# How an antibody Fv engages the open face of a Bacteroidota lipocalin-like protein

## The chemical problem

The target is a lipocalin-like protein from Bacteroidota, and the binder is an antibody Fv made of a VH and a VL domain. Structures and outcomes alike are computed, not measured: each reported effect rests on how a structure prediction model scores the interface. Whether any of these designs really binds is unknown.

Target sequence: MKILPFVLVLFLFVSCHSKNDITGNWMMHQVLQSGQDVTADHNPHGDRYIIFKADSTFESGGQPFGKNTGKYSYNATEGTLFLDSDTGPEDNSHWKVTLTKDTMHWQGYGSDWADAFEIINVRE

Starting binder, VH and VL: VH: EVQLVQSGAEVKKPGESLRISCKGSGYSFTQHPITWVRQMPGKGLEWMGRINIDDSDTNYSPSFQGHVTISADKSISTAYLQWSSLKASDTAMYYCARGLLFDPKYLLYWGQGTLVTVSS VL: DIQMTQSPSSLSASVGDRVTITCRASQSVGISLNWYQQKPGKAPKLLIYAASRLQSGVPSRFSGSGSGTDFTLTISSLQPEDFATYYCQQSKDFLNWTFGQGTKVEIK

Predicted complex (target, then binder):
Amino acid sequence: MKILPFVLVLFLFVSCHSKNDITGNWMMHQVLQSGQDVTADHNPHGDRYIIFKADSTFESGGQPFGKNTGKYSYNATEGTLFLDSDTGPEDNSHWKVTLTKDTMHWQGYGSDWADAFEIINVRE
Amino acid sequence: EVQLVQSGAEVKKPGESLRISCKGSGYSFTQHPITWVRQMPGKGLEWMGRINIDDSDTNYSPSFQGHVTISADKSISTAYLQWSSLKASDTAMYYCARGLLFDPKYLLYWGQGTLVTVSS
Amino acid sequence: DIQMTQSPSSLSASVGDRVTITCRASQSVGISLNWYQQKPGKAPKLLIYAASRLQSGVPSRFSGSGSGTDFTLTISSLQPEDFATYYCQQSKDFLNWTFGQGTKVEIK
């Protein structure tokens, strides 16, 4: 196999794929609530994460709280993300997502508590 | 439906031990911290501490550090508040509570309370 | 410790009155300030979170304002069911949440 030609094709496919694909590991970089930076409240140790898996499941965790797990649905055309938490419907959330290669901006909507939040996640 | 159901009222004497319980249902118990709150008769609310059920990480208010033990048994979805030696000043209503998973900065769900009376 | 001081400790008011309760933090808590209502013999009920956000199912006559150290709970037109004790609570210090001492709202 000619590594260089197939590597270039692989890089092009990965680049195009990653712009529309949220799967992988993401670190919580910034959290705003009602326009105010509350990152220190939500990620005081800098280790909060979310993982989106190809089987449409997610896991999030890191201090100060334990793991959250569940199912997700992501519509890349609409830029919408739904998190269906295993902890019950009160922990479900809807997000408008702007995705770049390594950055995912979330704006909450459609629920009383979530629509105040903006989150910036960065790919690990 | 999220519910926190606490153990029944207790009447104890000074020096006795006690463990009261808070059983969570309608959600994944290990994924939400449980908070304990004291209310002495005719007094306000006092935050006692919190336990992260998943890893048993526990934080106490300075006023309660060393005076009570907060613990959990995740196999039966139950958190505990425990005294090794009760004092009359421990007479109070005790609540367990939890917030939301993503925004845990407030207490949305509360148990019904457990009245503990300590008298000689 | 972040100490929370409510004012007044109690007040008497009539149905229809505008009621204002203040809460002062000993240091900045940003918007990490919540308000609870408690009626005799009942567990507390969340009214306001994040200083000004109304919890689902809470009547719109309740409102919260402030940031940093000074916060206000307002009941625009007091109703019979609003006679209760109100508590503020800071959640900025994740390792040591604290409540205000409470404000009892009584019928005049």

Residue numbers run sequentially along each chain shown and do not follow an antibody numbering scheme.

The site on the target poses a mixed problem. An apolar patch of Met28, Trp113, Phe117 and Ile119 invites greasy side chains. Around it lie the acids Asp41, Glu90, Asp91, Asp112 and Asp115, which favor positive charge or hydrogen bonding. Along one side runs a loop, Pro64 to Lys67, that offers an aromatic ring and exposed backbone. A binder has to satisfy all three surfaces at once. Each variant below is built on the current lead, which at first is the starting design.

## CDR-H1 and CDR-L3 at the outer loops

Should Ser28 to Arg in VH CDR-H1 and Phe94 to Val in VL CDR-L3 be adopted together, the target is predicted to be held about equally tightly. VH Ser28 rests against target Thr87; Arg28 instead forms a salt bridge with target Asp86. VL Phe94 sits on target Pro64, and Val94 reaches Pro44 and Phe65 as well. Elsewhere, VH Phe102 loses target Phe117 and Ile119. The new charge pair may offset that loss, but the two substitutions are not separated. The starting design remains the lead.

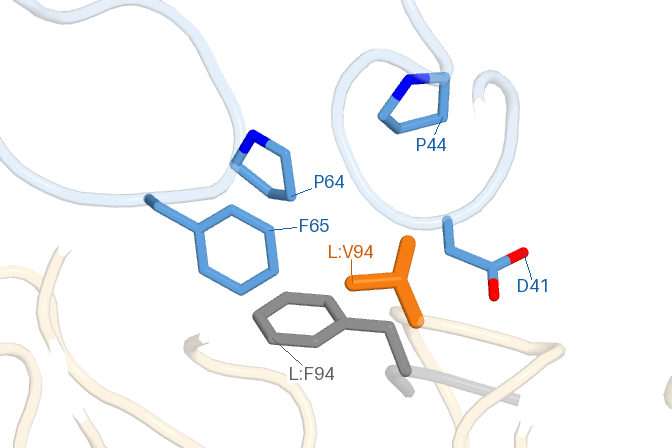
VL Phe94 to Val, with the old side chain in gray, the new one in orange and target residues Asp41, Pro44, Pro64 and Phe65 in blue. The close-ups each come from a single predicted structure, whose polar contacts are dashed; the text goes by what most predictions agree on, which may be fewer bonds.

## CDR-H3 and the VL framework

Once the Tyr109 to Pro variant in VH CDR-H3 is considered, binding is expected to decrease greatly relative to the current lead. Tyr109 lies against target Glu90, whereas the model cannot place Pro109 reliably, so no replacement contact can be read. Proline restricts the backbone, which may disturb the loop. The lead is unchanged.

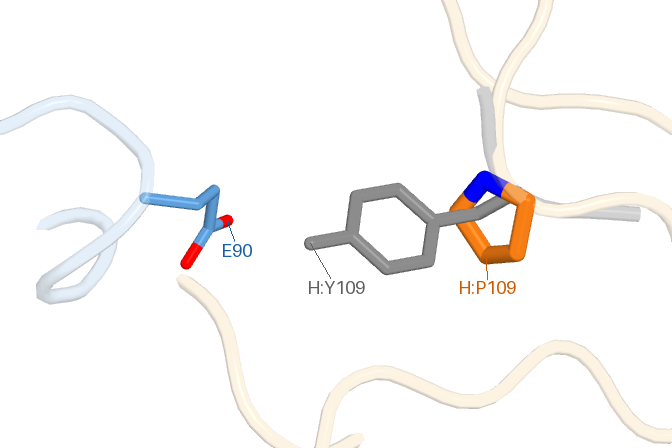
VH Tyr109 to Pro, laid onto the earlier design's pose, beside target Glu90.

Where Lys105 to Arg in VH CDR-H3 and Tyr49 to Gly in the VL framework are made together, this binder's predicted affinity slips badly. In the lead, Lys105 hydrogen-bonds to target Gln33 and His42, while Tyr49 hydrogen-bonds to the backbone of target Asp112 and covers Trp113. Neither new residue is placed with confidence. Glycine has no side chain to replace the tyrosine's contacts, a plausible part of the loss, though the pair hides each share. Neither substitution is kept.

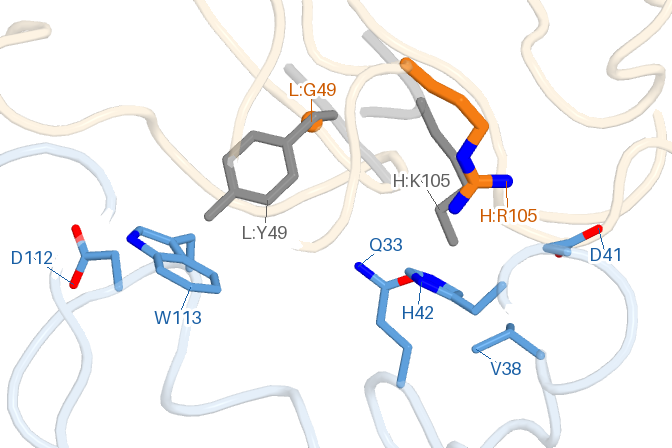
VH Lys105 to Arg and VL Tyr49 to Gly, with target Gln33, Asp41, His42, Asp112 and Trp113.

The Leu101 to Asn variant in VH CDR-H3 will presumably show predicted binding on par with the current lead. Leu101 touches target Asn68 and Asp91, and its backbone hydrogen-bonds to Asp91. Asn101 keeps that backbone bond and adds a side-chain hydrogen bond to Asn68. This polar gain probably compensates for the smaller apolar surface. Leu101 stays in the lead.

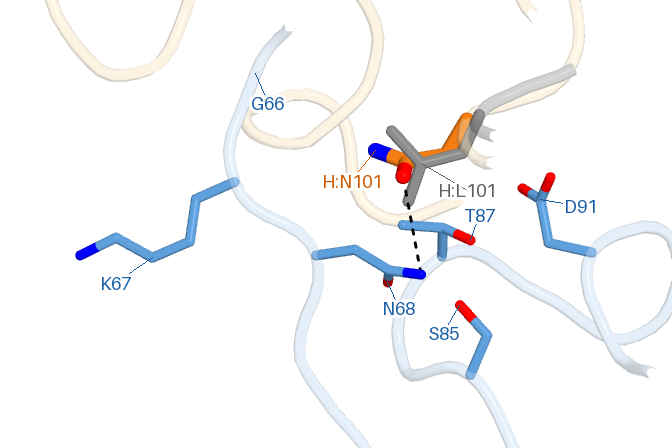
VH Leu101 to Asn, with target Gly66, Asn68, Thr87 and Asp91.

Change: Tyr109 to Gln in VH CDR-H3. Predicted effect on the binder's hold on the target: neither tighter nor looser. The tyrosine's packing against target Glu90 gives way to a hydrogen bond from Gln109 to the same residue. A polar side chain suits this acid, which may be why the aromatic ring can be spared. The lead keeps Tyr109.

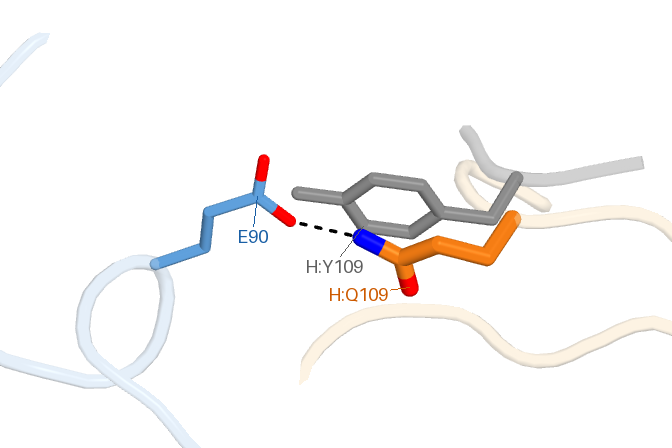
VH Tyr109 to Gln beside target Glu90.

## CDR-L2 at the acidic edge

Binding is evaluated for Arg53 to Lys in VL CDR-L2, which is predicted to hurt binding. Arg53 hydrogen-bonds to the backbone of target Asp112, forms a salt bridge with Asp115 and lies against Ala116. Lys53 makes only slight contact with Ser34 and Ala116. Both side chains are positively charged, so charge alone does not seem to be enough here; the lost polar contacts are the likelier cause. Arg53 is retained.

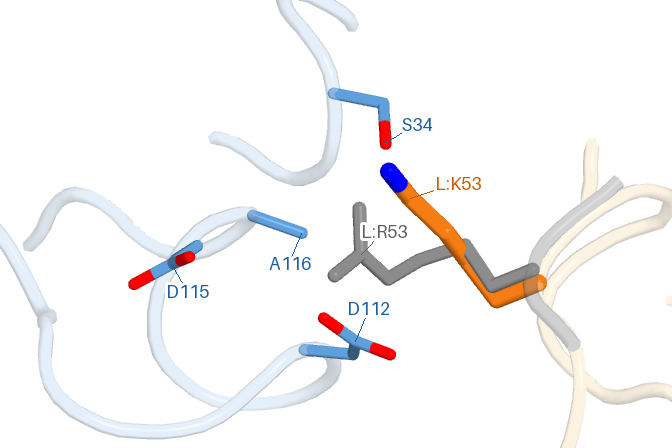
VL Arg53 to Lys, with target Ser34, Asp112, Asp115 and Ala116.

## CDR-H1 and CDR-H2 beside the loops

Should Ser28 to Tyr in CDR-H1 and Asp57 to Ser in CDR-H2, both in VH, be adopted, the target is predicted to be held more weakly. Tyr28 moves from target Thr87 to Asp86, and residue 57 has only a marginal contact with target Gln63 before and after. VH Phe102 also loses Phe117 and Ile119. A neutral tyrosine cannot pair with Asp86 as a charged side chain could, which may contribute, but the two substitutions remain unseparated. The lead does not change.

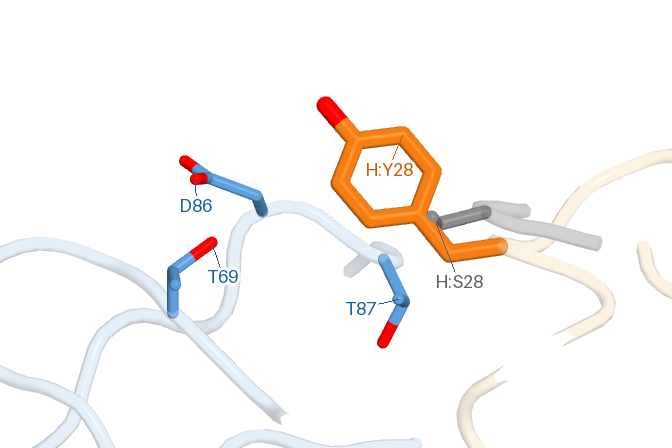
VH Ser28 to Tyr, with target Thr69, Asp86 and Thr87.

Once the variant with Ser28 to Ala and Pro33 to Trp, both in VH CDR-H1, is considered, binding is expected to increase relative to the current lead. Ala28 only grazes target Asp86 and Thr87. Trp33 lightly touches Pro64, Phe65 and Gly66, where Pro33 has no steady contact. Hydrogen bonds from Gln31, Asn52 and Asp55 to the target drop out, so the contacts do not readily explain the gain. Both substitutions carry forward, and Ala28 and Trp33 now belong to the lead.

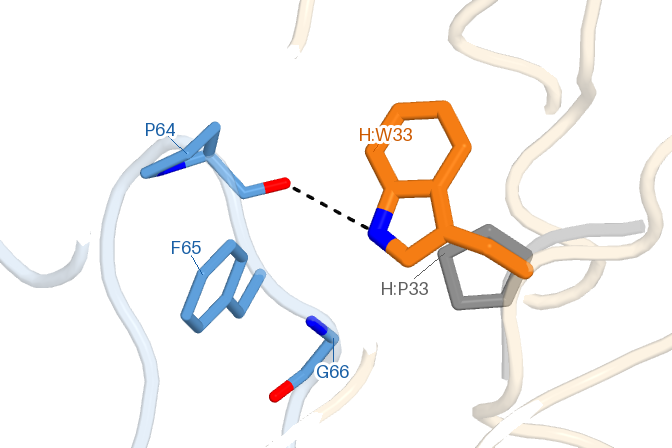
VH Pro33 to Trp, with target Pro64, Phe65 and Gly66.

## The base of CDR-H3 against the acids

Where Arg98 to Asp is made in VH CDR-H3, this binder's predicted affinity slips by a large margin. Arg98 forms a salt bridge with target Glu90. Asp98 reverses the charge next to an acidic pair, Glu90 and Asp91, and the model finds no reliable placement for it. Repulsion between like charges is the likely reason. Arg98 stays.

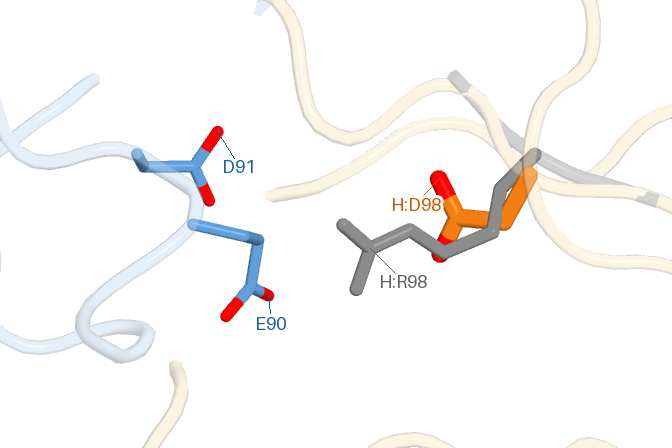
VH Arg98 to Asp, laid onto the earlier design's pose, near target Glu90 and Asp91.

The variant joining Leu100 to Met in VH CDR-H3 with Lys92 to Arg in VL CDR-L3 is predicted to show much weaker binding than the current lead. Yet Met100 still covers target Glu90 and Trp113, and Arg92 still forms a salt bridge with Asp41. The contacts do not explain the drop, nor does the pair show which substitution matters. The lead keeps Leu100 and Lys92.

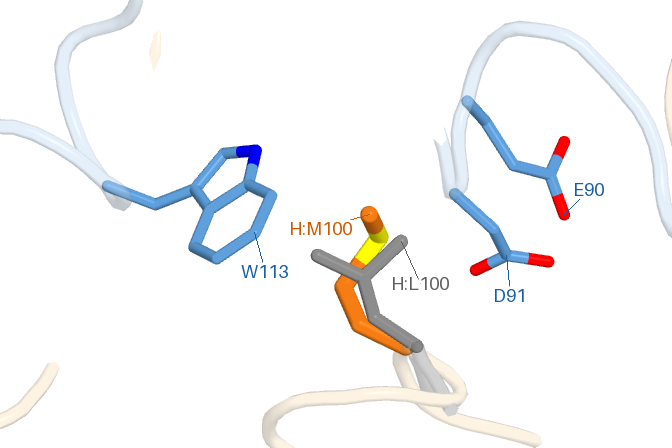
VH Leu100 to Met, with target Glu90, Asp91 and Trp113.

## The tip of CDR-H3

Change: Asp57 to Tyr in CDR-H2 and Lys105 to Phe in CDR-H3, both in VH. Predicted effect on the binder's hold on the target: tighter. Lys105 gives up its hydrogen bonds to target Gln33 and His42, while Phe105 lies against Asp41, His42 and Phe65. Tyr57 has no steady contact. Aromatic contact with Phe65 may favor the phenylalanine, although no variant tests it alone. Both substitutions join the lead.

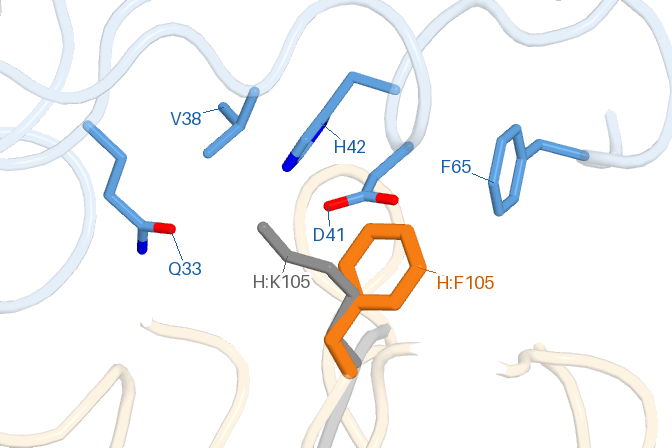
VH Lys105 to Phe, with target Gln33, Asp41, His42 and Phe65.

Binding is evaluated for Leu101 to Asn with Phe102 to Pro, both in VH CDR-H3, which is predicted to hurt binding badly. Asn101 keeps its backbone bond to target Asp91 and gains hydrogen bonds to the backbone of Gly66 and Lys67. Phe102 covers Met28, His42, Arg48, Trp113, Phe117 and Ile119; Pro102 reaches only Asp91 and Trp113. Since Leu101 to Asn alone is roughly neutral in an earlier lead, the lost aromatic surface is the stronger suspect. Leu101 and Phe102 remain.

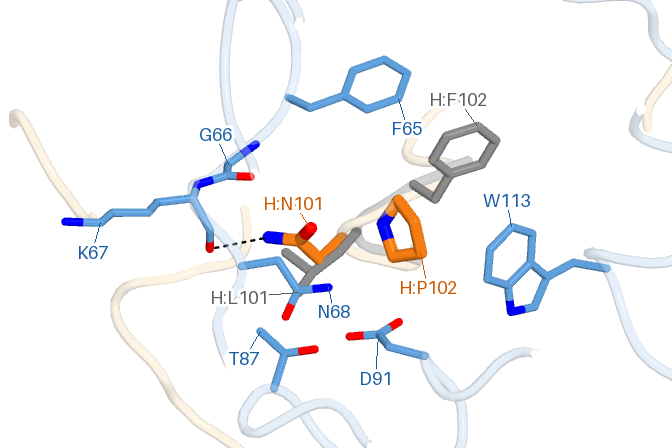
VH Leu101 to Asn and Phe102 to Pro, with target Gly66, Lys67, Asp91 and Trp113.

## CDR-H1 alongside CDR-H3

Should Gln31 to Tyr in CDR-H1 and Leu101 to Val in CDR-H3, both in VH, be adopted, the target is predicted to be held more weakly. Val101 preserves every contact of Leu101. Tyr31 lies against target Lys67 and Asn68 but lacks glutamine's hydrogen bond to the backbone of Lys67, and VH His32 loses its bond to Asp91. Fewer polar contacts may account for the loss, without assigning it to either substitution. The lead stands.

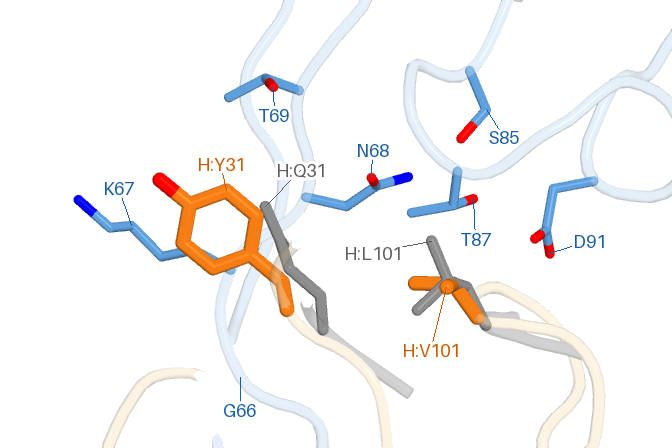
VH Gln31 to Tyr and Leu101 to Val, with target Lys67, Asn68, Thr87 and Asp91.

Once the variant with Gln31 to Ile and Leu101 to Lys, again in VH CDR-H1 and CDR-H3, is considered, binding is expected to decrease sharply relative to the current lead. Ile31 has no steady contact. Lys101 hydrogen-bonds to the backbone of target Phe65 and Lys67, but Phe102 loses Met28, His42 and Arg48. Isoleucine cannot replace glutamine's side-chain hydrogen bond, one possible factor in a joint result. Gln31 and Leu101 are kept.

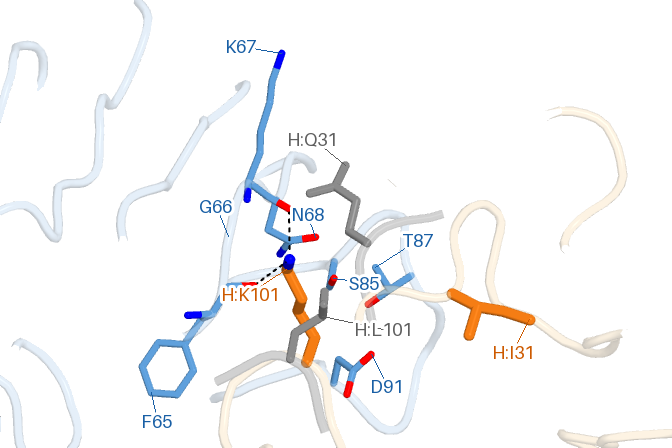
VH Gln31 to Ile and Leu101 to Lys, with target Phe65, Lys67, Asn68 and Asp91.

Where Trp33 to Leu is made in VH CDR-H1, this binder's predicted affinity climbs. Trp33 packs against target Pro64; Leu33 touches Pro64 and Gly66 only lightly. Meanwhile Gln31 gains a hydrogen bond to Thr69, Arg98 a salt bridge with Asp91, and Leu101 a contact with Gly66. A smaller apolar side chain may let these neighbors engage better. Leu33 enters the lead.

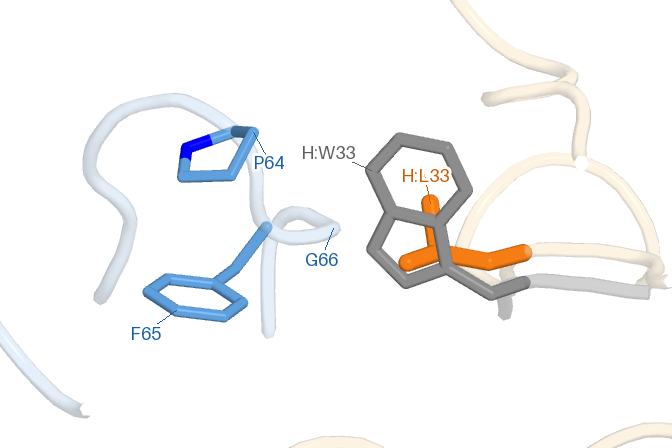
VH Trp33 to Leu, with target Pro64, Phe65 and Gly66.

The variant with His32 to Asn in CDR-H1 and Asp103 to Arg in CDR-H3, both in VH, is predicted to show much weaker binding than the current lead. His32 contacts target Thr87 and hydrogen-bonds to Asp91; Asn32 has no steady contact. Residue 103 shifts from Phe117 to Trp113, and Arg98 loses its salt bridge with Glu90. Losing polar contacts with the acids is a plausible cause, but the pair leaves the shares open. His32 and Asp103 stay.

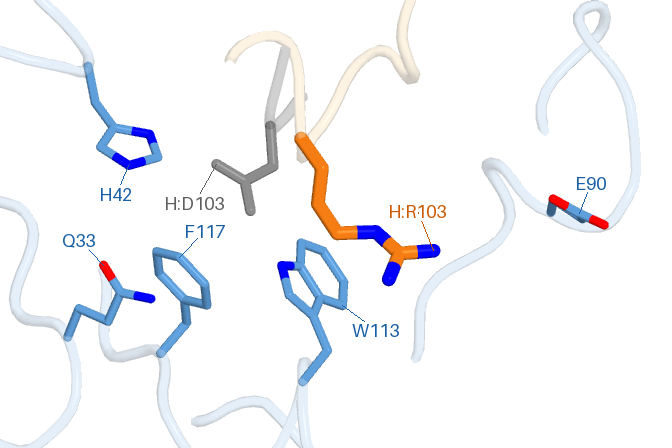
VH Asp103 to Arg, with target Gln33, His42, Trp113 and Phe117.

## The assembled interface

The overall best is the lead carrying Ala28, Leu33, Tyr57 and Phe105, all in VH. It is predicted to bind much more strongly than the starting design, and its modelled interface is confident.

Final binder, VH and VL: VH: EVQLVQSGAEVKKPGESLRISCKGSGYAFTQHLITWVRQMPGKGLEWMGRINIDDSYTNYSPSFQGHVTISADKSISTAYLQWSSLKASDTAMYYCARGLLFDPFYLLYWGQGTLVTVSS VL: DIQMTQSPSSLSASVGDRVTITCRASQSVGISLNWYQQKPGKAPKLLIYAASRLQSGVPSRFSGSGSGTDFTLTISSLQPEDFATYYCQQSKDFLNWTFGQGTKVEIK

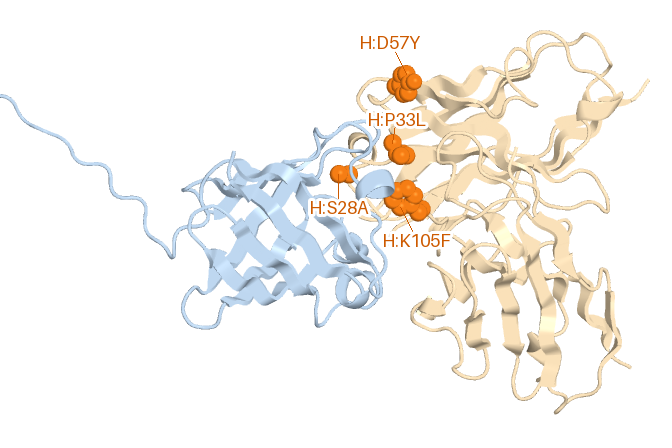
The whole final complex, with the target in pale blue, the binder in pale orange and the side chains that differ from the start as orange spheres.

## What this target wants from a binder

The predictions favor a VH CDR-H3 that does two jobs. Its tip should be aromatic: Phe102 covers the apolar patch, and Phe105 meets target Phe65 and His42. Support for Phe105 comes from a paired variant, as does the warning against proline at 102. Its base should be positive: Arg98 faces Glu90 and Asp91, and reversing its charge alone is predicted to be very costly. At 109, tyrosine and glutamine serve about equally, while proline is best avoided. Leucine or asparagine suits 101.

In CDR-H1, the predictions favor a modest apolar side chain at 33, where leucine alone improves on tryptophan. They also lean toward small alanine at 28, polar glutamine at 31 and histidine at 32, though only paired variants speak to these three.

In VL, Arg53 is preferred over lysine, so hydrogen bonding at the Asp112 edge seems to matter beyond charge. Tyr49 and Lys92 also hold contacts worth keeping, but their replacements are tested only in pairs. Above all, the predictions advise against putting negative charge beside the target's acids, or giving up the aromatic cover over its apolar patch.